# Fitting a nanobody to a GST N-terminal domain

A surface that mixes greasy and polar groups poses an awkward chemical problem: a binder must cover the hydrocarbon without leaving hydrogen-bonding groups stranded. The site here, on a GST N-terminal domain-containing protein from Pseudomonadota, is such a mixture, spread over helix, strands and loops. The binder is a 117-residue nanobody. Every structure and outcome below is computed, and none is measured.

Target: MKLIGMLDSPYVRRVAISLKSLGLPFEHHSLSVFSTFEQFKAINPVVKAPTLVCEGGEVLMDSSLIIDYLETLAGPQRSLMPTALPQRLRELRLVGLALAACEKSVQIVYERNLRPAEKQHGPWLERVGGQLQAAYGELEQELQKQPLPRMAPWARPASAWRWPGVSAR

Starting nanobody: QVQLQESGGGLVQAGGSLRLSCKASGIRFSIALFTWYRQAPGKERELVALIFSDGFTKTVDSVKGRFTISRDNVQNTVYLEMNNLKPEDTAVYYCNAYDEGIDIFYWGQGTQVTVSS

Computed backbone of the complex, before any changes:
Amino acid sequence: MKLIGMLDSPYVRRVAISLKSLGLPFEHHSLSVFSTFEQFKAINPVVKAPTLVCEGGEVLMDSSLIIDYLETLAGPQRSLMPTALPQRLRELRLVGLALAACEKSVQIVYERNLRPAEKQHGPWLERVGGQLQAAYGELEQELQKQPLPRMAPWARPASAWRWPGVSAR
Amino acid sequence: QVQLQESGGGLVQAGGSLRLSCKASGIRFSIALFTWYRQAPGKERELVALIFSDGFTKTVDSVKGRFTISRDNVQNTVYLEMNNLKPEDTAVYYCNAYDEGIDIFYWGQGTQVTVSS
């Protein structure tokens, strides 16, 4: 299997961590959706990282869908997710909050770094910033109630859920 | 200094075959991603085929089944086998190398391929 995308993306990192934690052999190719756009497009026309090229040549995208495939491929004995419904529900909630934080961080980076200053939309930045802070606040509350399991791969390391250049507590 | 030298271009009749070569020096060949591009007169440069360091390849639909990219890690050479050539394959063909570790592209000077009808 081949993982395509740069590890500076939290979405690429979470797939790489899952591959390693599940003990699945893979090659990693650090292609950017920006600087290597044409090479990435030749693999996946949608140009979305992470991309997984499976053993049969099938192309998967979206980090959560890729991880669902990897969990199935590794089998239930190697699963990184709990089978008991209450624990699984909590982990799915935590993953959803972390992915929302990643999404809002990317939107802030895009608005501030890729748009001219005179075209940046202040109320939009306030809305997205509020959503980011809410996601971090909900994560902090959940961790105060019950700490993460010591070796939960999707929560390790903390940088796996953060986009570079975006502050978080 | 990195150098990519293309060869094997020329004039060929429609339906004919050519093999392009790209000899690389000064690059970490065994870990580099190689891409063949082409540029027809008055058109934008377009990707034709690529090959990863592990031998995994992709070709664009317009040449799929006719063109094959390969690499020789001993000779530090990348090949493009072109079969069943058509007039629309007429272009300057460029070798491109990408070093993932330093995020740098290198380009050859190109080789002309002309397919007459």
């Amino acid at each position: 299997m081949k993982l395509i995308g740069m590890l500076d993306s939290p979405y690429v990192r979470r797939v790489a961590i899952s591959l390693k934690s599940l003990g699945l052999p893979f090659e990693h190719h650090s292609l950017s959706v920006f600087s290597t756009f044409e090479q990435f497009k030749a693999i996946n026309p949608v140009v979305k990282a992470p991309t997984l090229v499976c053993e049969g040549g099938e192309v998967l995208m979206d980090s959560s869908l890729i991880i669902d495939y990897l969990e199935t491929l590794a089998g239930p004995q190697r699963s990184l997710m709990p089978t008991a419904l209450p624990q699984r529900l909590r982990e799915l909630r935590l993953v959803g909050l972390a992915l929302a934080a990643c999404e809002k961080s990317v939107q802030i980076v895009y608005e501030r770094n890729l748009r001219p200053a005179e075209k940046q939309h202040g109320p939009w930045l306030e809305r997205v910033g509020g959503q980011l802070q809410a996601a971090y606040g909900e994560l902090e509350q959940e961790l105060q109630k019950q700490p993460l399991p010591r070796m939960a791969p999707w929560a390790r390391p903390a940088s796996a859920w953060r986009w570079p250049g975006v502050s978080a507590r | 200094q990195v150098q990519l030298q293309e060869s094997g271009g020329g004039l060929v009749q429609a339906g004919g075959s050519l093999r392009l070569s790209c000899k690389a020096s000064g690059i970490r060949f065994s870990i580099a991603l190689f891409t063949w591009y082409r540029q027809a007169p008055g058109k934008e440069r377009e990707l034709v085929a690529l090959i990863f360091s592990d031998g995994f390849t992709k070709t664009v639909d317009s040449v799929k089944g006719r063109f094959t990219i390969s690499r020789d890690n001993v000779q530090n050479t990348v090949y493009l086998e072109m079969n069943n050539l058509k007039p629309e394959d007429t272009a300057v063909y460029y070798c491109n190398a990408y070093d993932e570790g330093i995020d740098i592209f290198y380009w050859g000077q190109g080789t002309q391929v002309t397919v007459s009808s």

Numbering runs sequentially along each chain, with no antibody scheme. At the start, the nanobody's framework residues Y37 and L47 meet the target helix around Q39, as do L33 in CDR1 and L50 in CDR2. The rest of CDR2 reaches toward target K2, H29, L31 and I43, while CDR3 follows the target loop from S30 to T36.

Each round changes the nanobody and compares it with the reference, the best design up to that point.

## Round 1: F56→Y

With F56→Y in CDR2, predicted affinity falls sharply. The phenylalanine lies against target K2 and V53, whereas the tyrosine variant cannot be placed reliably. The added hydroxyl may be hard to accommodate in this arrangement, but there are no new contacts to confirm that.

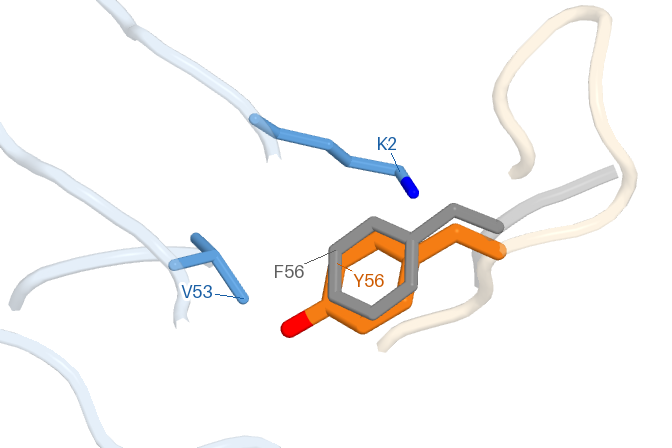
F56→Y beside target K2 and V53, with the old side chain gray, the new one orange and target residues blue. Here and below, any dashes link polar atoms that lie close in one sampled model; a bond that most other predictions lack is treated as absent in the text.

## Round 2: F52→Y

The modelled interface deteriorates badly with F52→Y, also in CDR2. The original ring sits among target H29, L31 and I43, and the variant has no dependable binding mode. I suspect this largely nonpolar patch offers a hydroxyl little in return for the water it sheds.

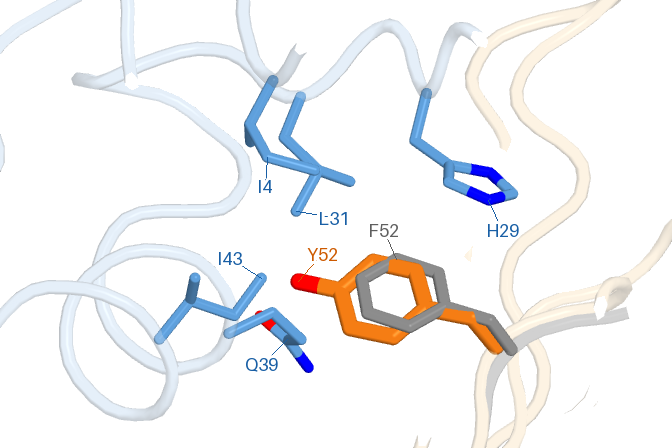
F52→Y near target I4, H29, L31, Q39 and I43, with the variant overlaid on the earlier pose.

## Round 3: L50→F

Changing CDR2 by L50→F makes predicted affinity rise. Leucine reaches only target Q39; phenylalanine extends along the helix to A42 and I43, and nanobody D103 picks up target M6. A broad ring plausibly suits the space over a small alanine and its hydrophobic neighbor. This design becomes the reference.

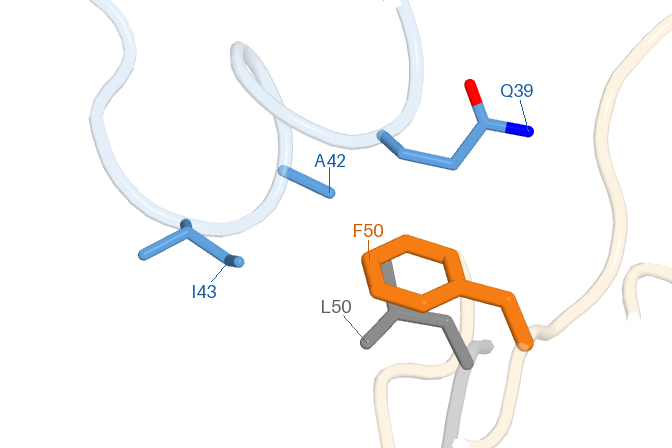
L50→F with target Q39, A42 and I43.

## Round 4: L33→V

L33→V in CDR1 brings a steep fall in predicted affinity. Leucine only grazes target L31 and Q39, valine makes no persistent contact, and nanobody K58 loses target I43. Such small losses hardly explain so large an effect. Leucine stays.

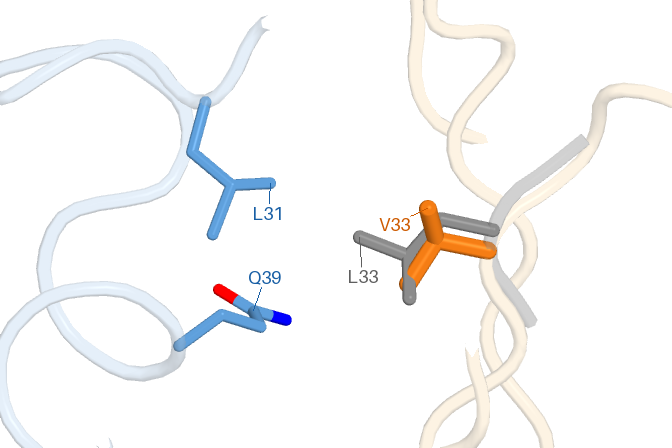
L33→V with target L31 and Q39.

## Round 5: L33→I/D54→F

Under L33→I/D54→F, in CDR1 and CDR2, the modelled interface deteriorates severely. I33 settles against target L31. F54 rests on target K2 and H29, giving up the aspartate's salt bridge to the former and hydrogen bond to the latter, though also removing a like charge near E27.

Contacts shift more widely: the nanobody gains some along the helix, but Y37 and L47 let go of target Q39, and F50 of I43. That rearrangement may be the cost, and it cannot be assigned to either change alone.

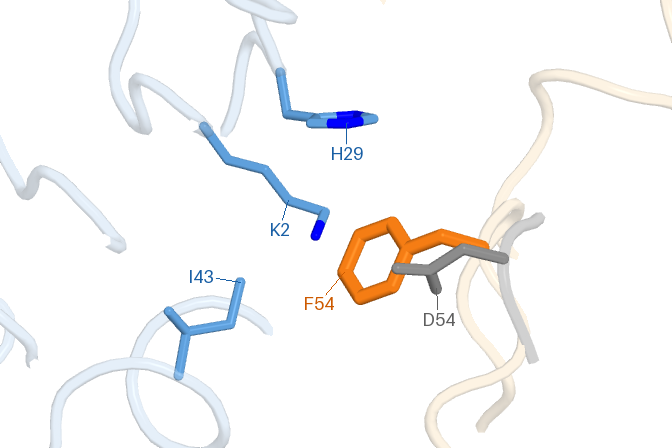
D54→F near target K2, H29 and I43, with the old binder overlaid on the new pose.

## Round 6: F50→I

Predicted affinity falls a long way with F50→I. Isoleucine keeps target Q39 and A42 but misses I43. Nanobody L47 also trades Q39 for A42, and D103 leaves target M6. Leucine missed I43 too, which suggests that the ring's reach matters more than hydrophobicity alone.

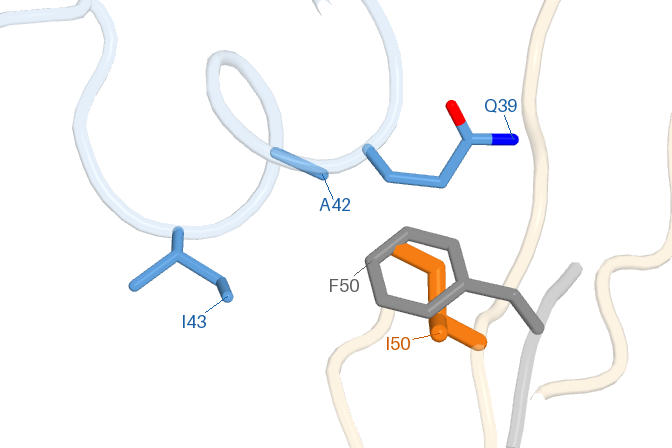
F50→I with target Q39, A42 and I43.

## Round 7: Y98→W

With Y98→W in CDR3, the modelled interface improves. Tyrosine touches target T36, while the larger indole spans S32, S35 and T36, probably a better cover for this loop of small side chains.

Nanobody E100 gains target M6 and exchanges its hydrogen bond to the S30 backbone for another with that serine, and F56 gains target H29. The gain comes despite losing the salt bridge from D54 to target K2 and the contact of K58 with target I43. The new reference carries F50 and W98.

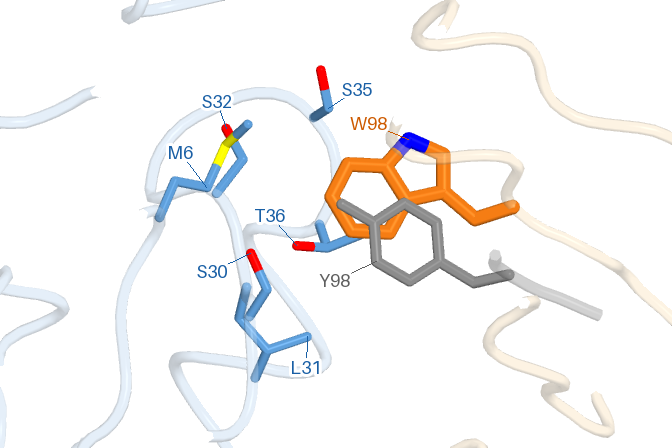
Y98→W with target M6, S30, L31, S32, S35 and T36.

## Round 8: F56→Y

On this reference, F56→Y leaves predicted affinity essentially unchanged. Either ring lies against target K2 and H29, and nanobody K58 regains target I43. The contrast with round 1 may reflect the ring's altered surroundings, with H29 now a neighbor in place of V53. Phenylalanine is retained.

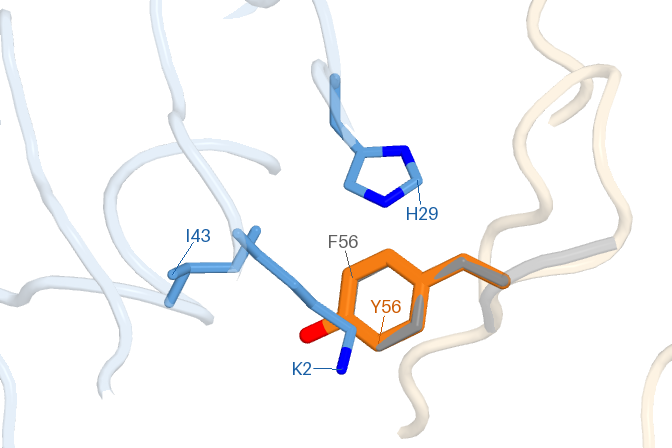
F56→Y with target K2, H29 and I43.

## Round 9: L33→F

L33→F causes the modelled interface to deteriorate drastically. Leucine just brushes target L31, T36 and Q39, and with phenylalanine no convincing complex emerges. Light contact need not mean spare room, and the ring may simply be too bulky here.

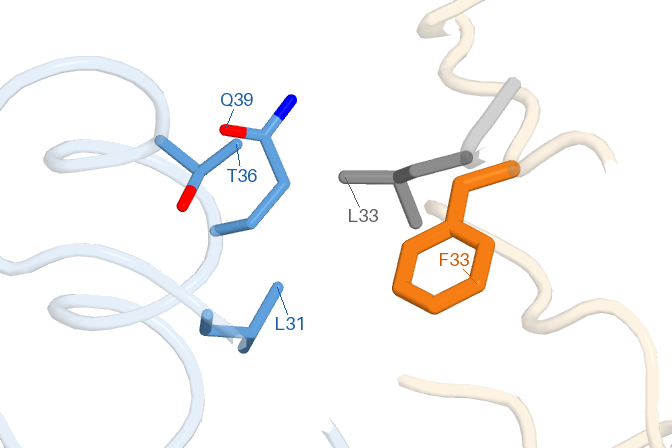
L33→F with target L31, T36 and Q39.

## Round 10: E100→I

Predicted affinity falls with E100→I in CDR3. Glutamate lies along target M6 and hydrogen-bonds to S30. Isoleucine still touches both but cannot make that side-chain bond, so the likely loss is a polar interaction that extra hydrocarbon does not repay.

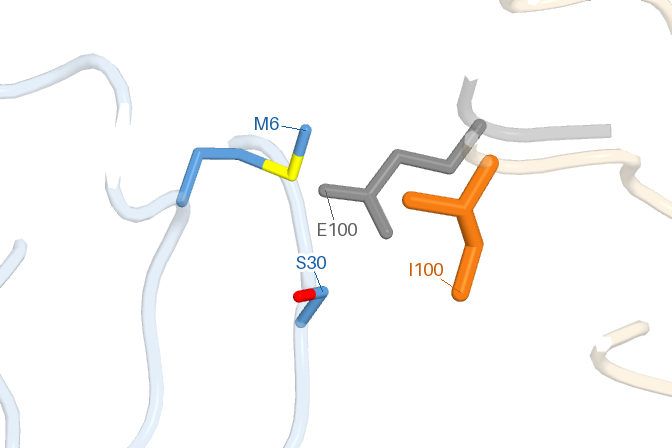
E100→I with target M6 and S30.

## Round 11: E100→L

For E100→L, the fall in predicted affinity is large. The contacts with target M6 and S30 give way to an uncertain placement of the whole nanobody. Leucine also lacks a hydrogen-bond acceptor in its side chain, though that does not explain why it fares worse than isoleucine.

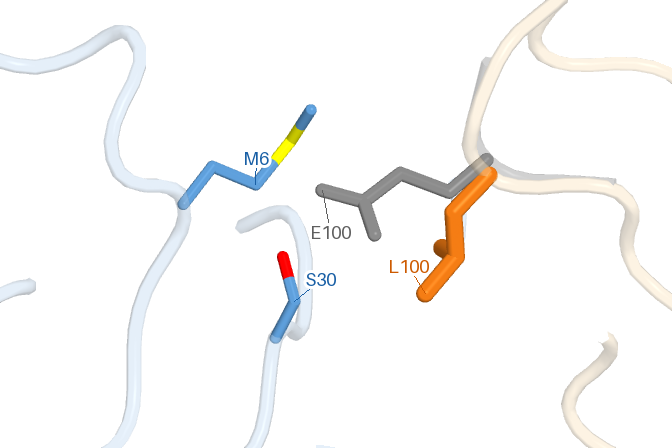
E100→L near target M6 and S30, with the variant superposed on the earlier pose.

## Round 12: F56→A/D103→F

Combining F56→A in CDR2 with D103→F in CDR3 makes the modelled interface deteriorate greatly. The first removes the ring against target K2 and H29; the second removes an aspartate that hydrogen-bonds to target S35 and touches R169. The variant finds no trustworthy pose, and either change could be responsible.

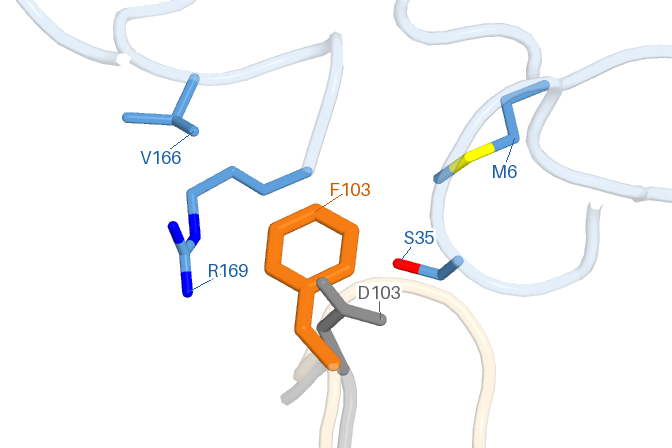
D103→F near target M6, S35, V166 and R169, with the variant overlaid on the earlier pose.

## Round 13: D103→W

With D103→W alone, predicted affinity falls heavily. Again the complex is poorly defined. A small carboxylate is a natural partner for the hydroxyl of target S35 and the nearby positive R169, so replacing it with an indole probably costs both polar complementarity and fit.

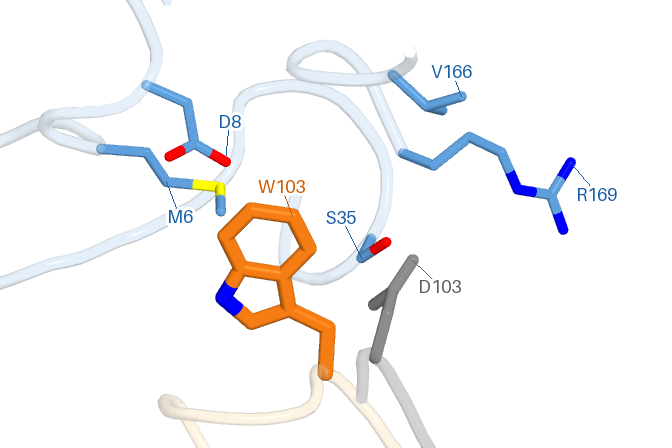
D103→W near target M6, D8, S35, V166 and R169, with the variant superposed on the earlier pose.

## Round 14: F52→S

The change F52→S sees the modelled interface deteriorate markedly. Phenylalanine covers target H29 and L31 in the reference, and the serine variant does not dock reliably. Together with the tyrosine result, this suggests that the spot needs a sizeable side chain without a polar tip.

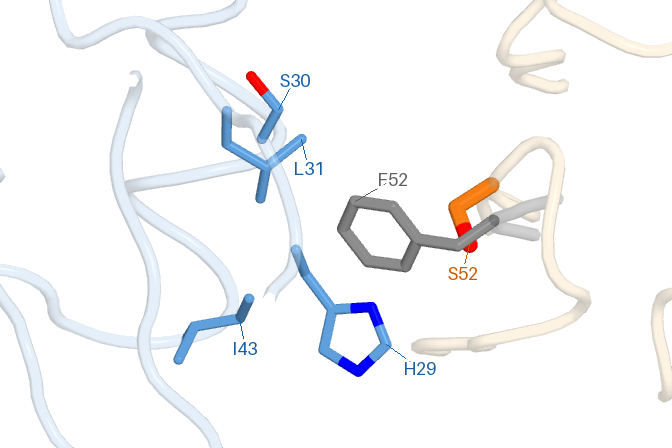
F52→S with target H29, S30, L31 and I43.

## Round 15: W98→F

A steep fall in predicted affinity follows W98→F. The smaller ring keeps target T36 but releases S32 and S35. Nanobody F56, K58 and E100 lose target H29, A42 and M6 respectively, while K58 returns to I43 and E100 to the S30 backbone. This resembles the tyrosine arrangement, implying that the indole's breadth is what helps.

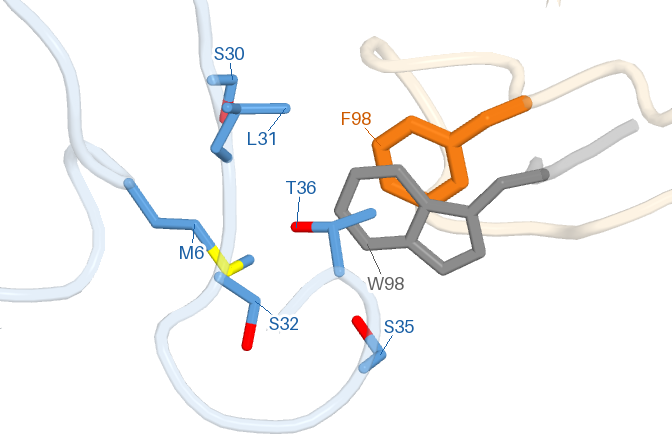
W98→F with target M6, S30, L31, S32, S35 and T36.

## Round 16: L33→V/F34→T

Predicted affinity rises with the CDR1 pair L33→V/F34→T. Valine makes steady contact with target L31, which leucine only skimmed. Nanobody W98 also gains L31, while F105 loses target T36. Neither residue at position 34 engages the target consistently, so any effect there is presumably indirect, perhaps on how CDR1 sits.

Valine alone fared poorly in round 4, but W98 was absent then, so we cannot tell whether it needs T34, W98 or both. The pair is carried into the reference together.

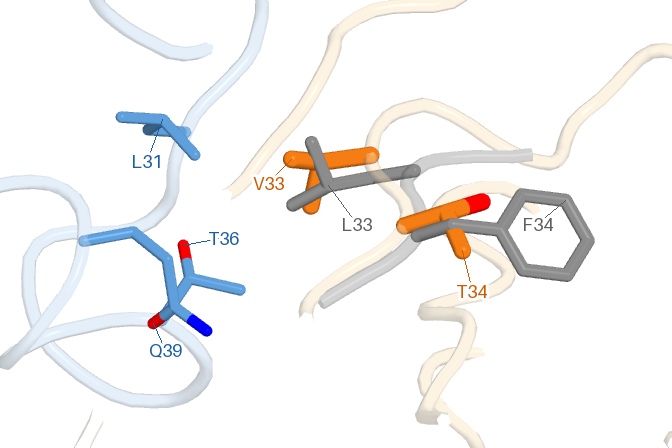
L33→V/F34→T with target L31, T36 and Q39.

## Round 17: G55→K/F56→Y

With G55→K/F56→Y in CDR2, the modelled interface deteriorates sharply. G55 has no lasting target contact, F56 lies against target K2 and H29, and the variant's pose is unresolved. Tyrosine was tolerated in round 8, which casts suspicion on the lysine: it might strain a glycine turn or repel K2. The background has changed, however, and the lysine is not tested alone.

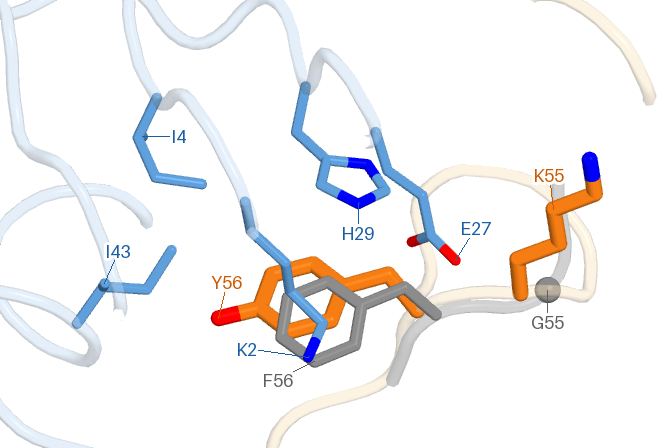
G55→K/F56→Y with target K2, I4, E27, H29 and I43.

## Round 18: F50→L/W98→Y

Restoring two starting residues, F50→L/W98→Y, makes predicted affinity fall substantially. In the reference, F50 covers target Q39, A42 and I43, and W98 covers M6, L31, S32, S35 and T36. Without them no credible complex forms in the model. This fits their separate earlier gains and indicates that the CDR1 pair cannot stand in for them.

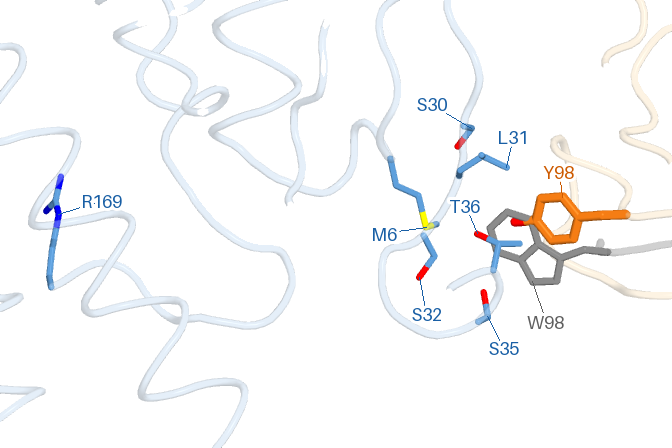
W98→Y with target M6, S30, L31, S32, S35, T36 and R169.

## The resulting design

The best design is that of round 16, carrying L33→V/F34→T/L50→F/Y98→W. Its predicted affinity is far above that of the start, and its interface is modelled with confidence.

Final nanobody: QVQLQESGGGLVQAGGSLRLSCKASGIRFSIAVTTWYRQAPGKERELVAFIFSDGFTKTVDSVKGRFTISRDNVQNTVYLEMNNLKPEDTAVYYCNAWDEGIDIFYWGQGTQVTVSS

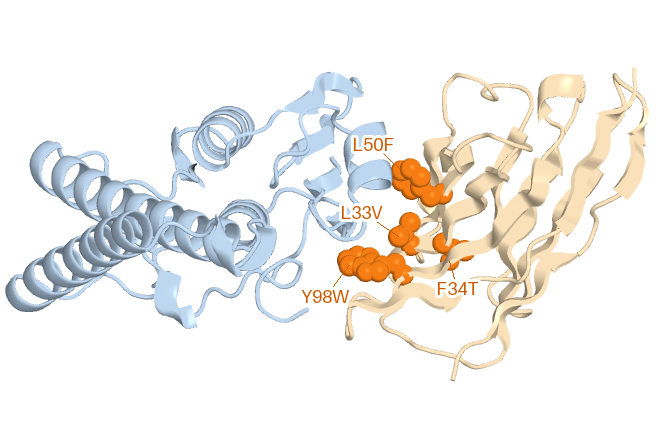
The final complex, with the target pale blue, the nanobody pale orange and side chains that differ from the start as orange spheres.

## What this target wants

The predictions favor broad aromatic side chains at the center of the interface: phenylalanine at nanobody position 50 over the target's Q39–I43 helix, phenylalanine at 52 against target H29, L31 and I43, and tryptophan at 98 across M6 and the L31–T36 loop. Position 56 keeps a ring beside target K2 and H29, with tyrosine acceptable only in some backgrounds. At 33 they favor a compact valine against target L31, though only in the company of T34 and W98.

Around these they favor polar partners, with E100 bonded to target S30 and D103 to S35, beside R169. Nanobody T35 and Y37 both hydrogen-bond to target Q39 in the final model, although neither was varied. The starting salt bridge to target K2 appears dispensable.

The predictions argue against smaller side chains at 50, 52 or 98, a hydroxyl at 52, a ring at 33, and hydrophobic replacements for the acids at 100 and 103. Added bulk appears to pay where it extends existing packing, and to cost where it displaces a hydrogen bond.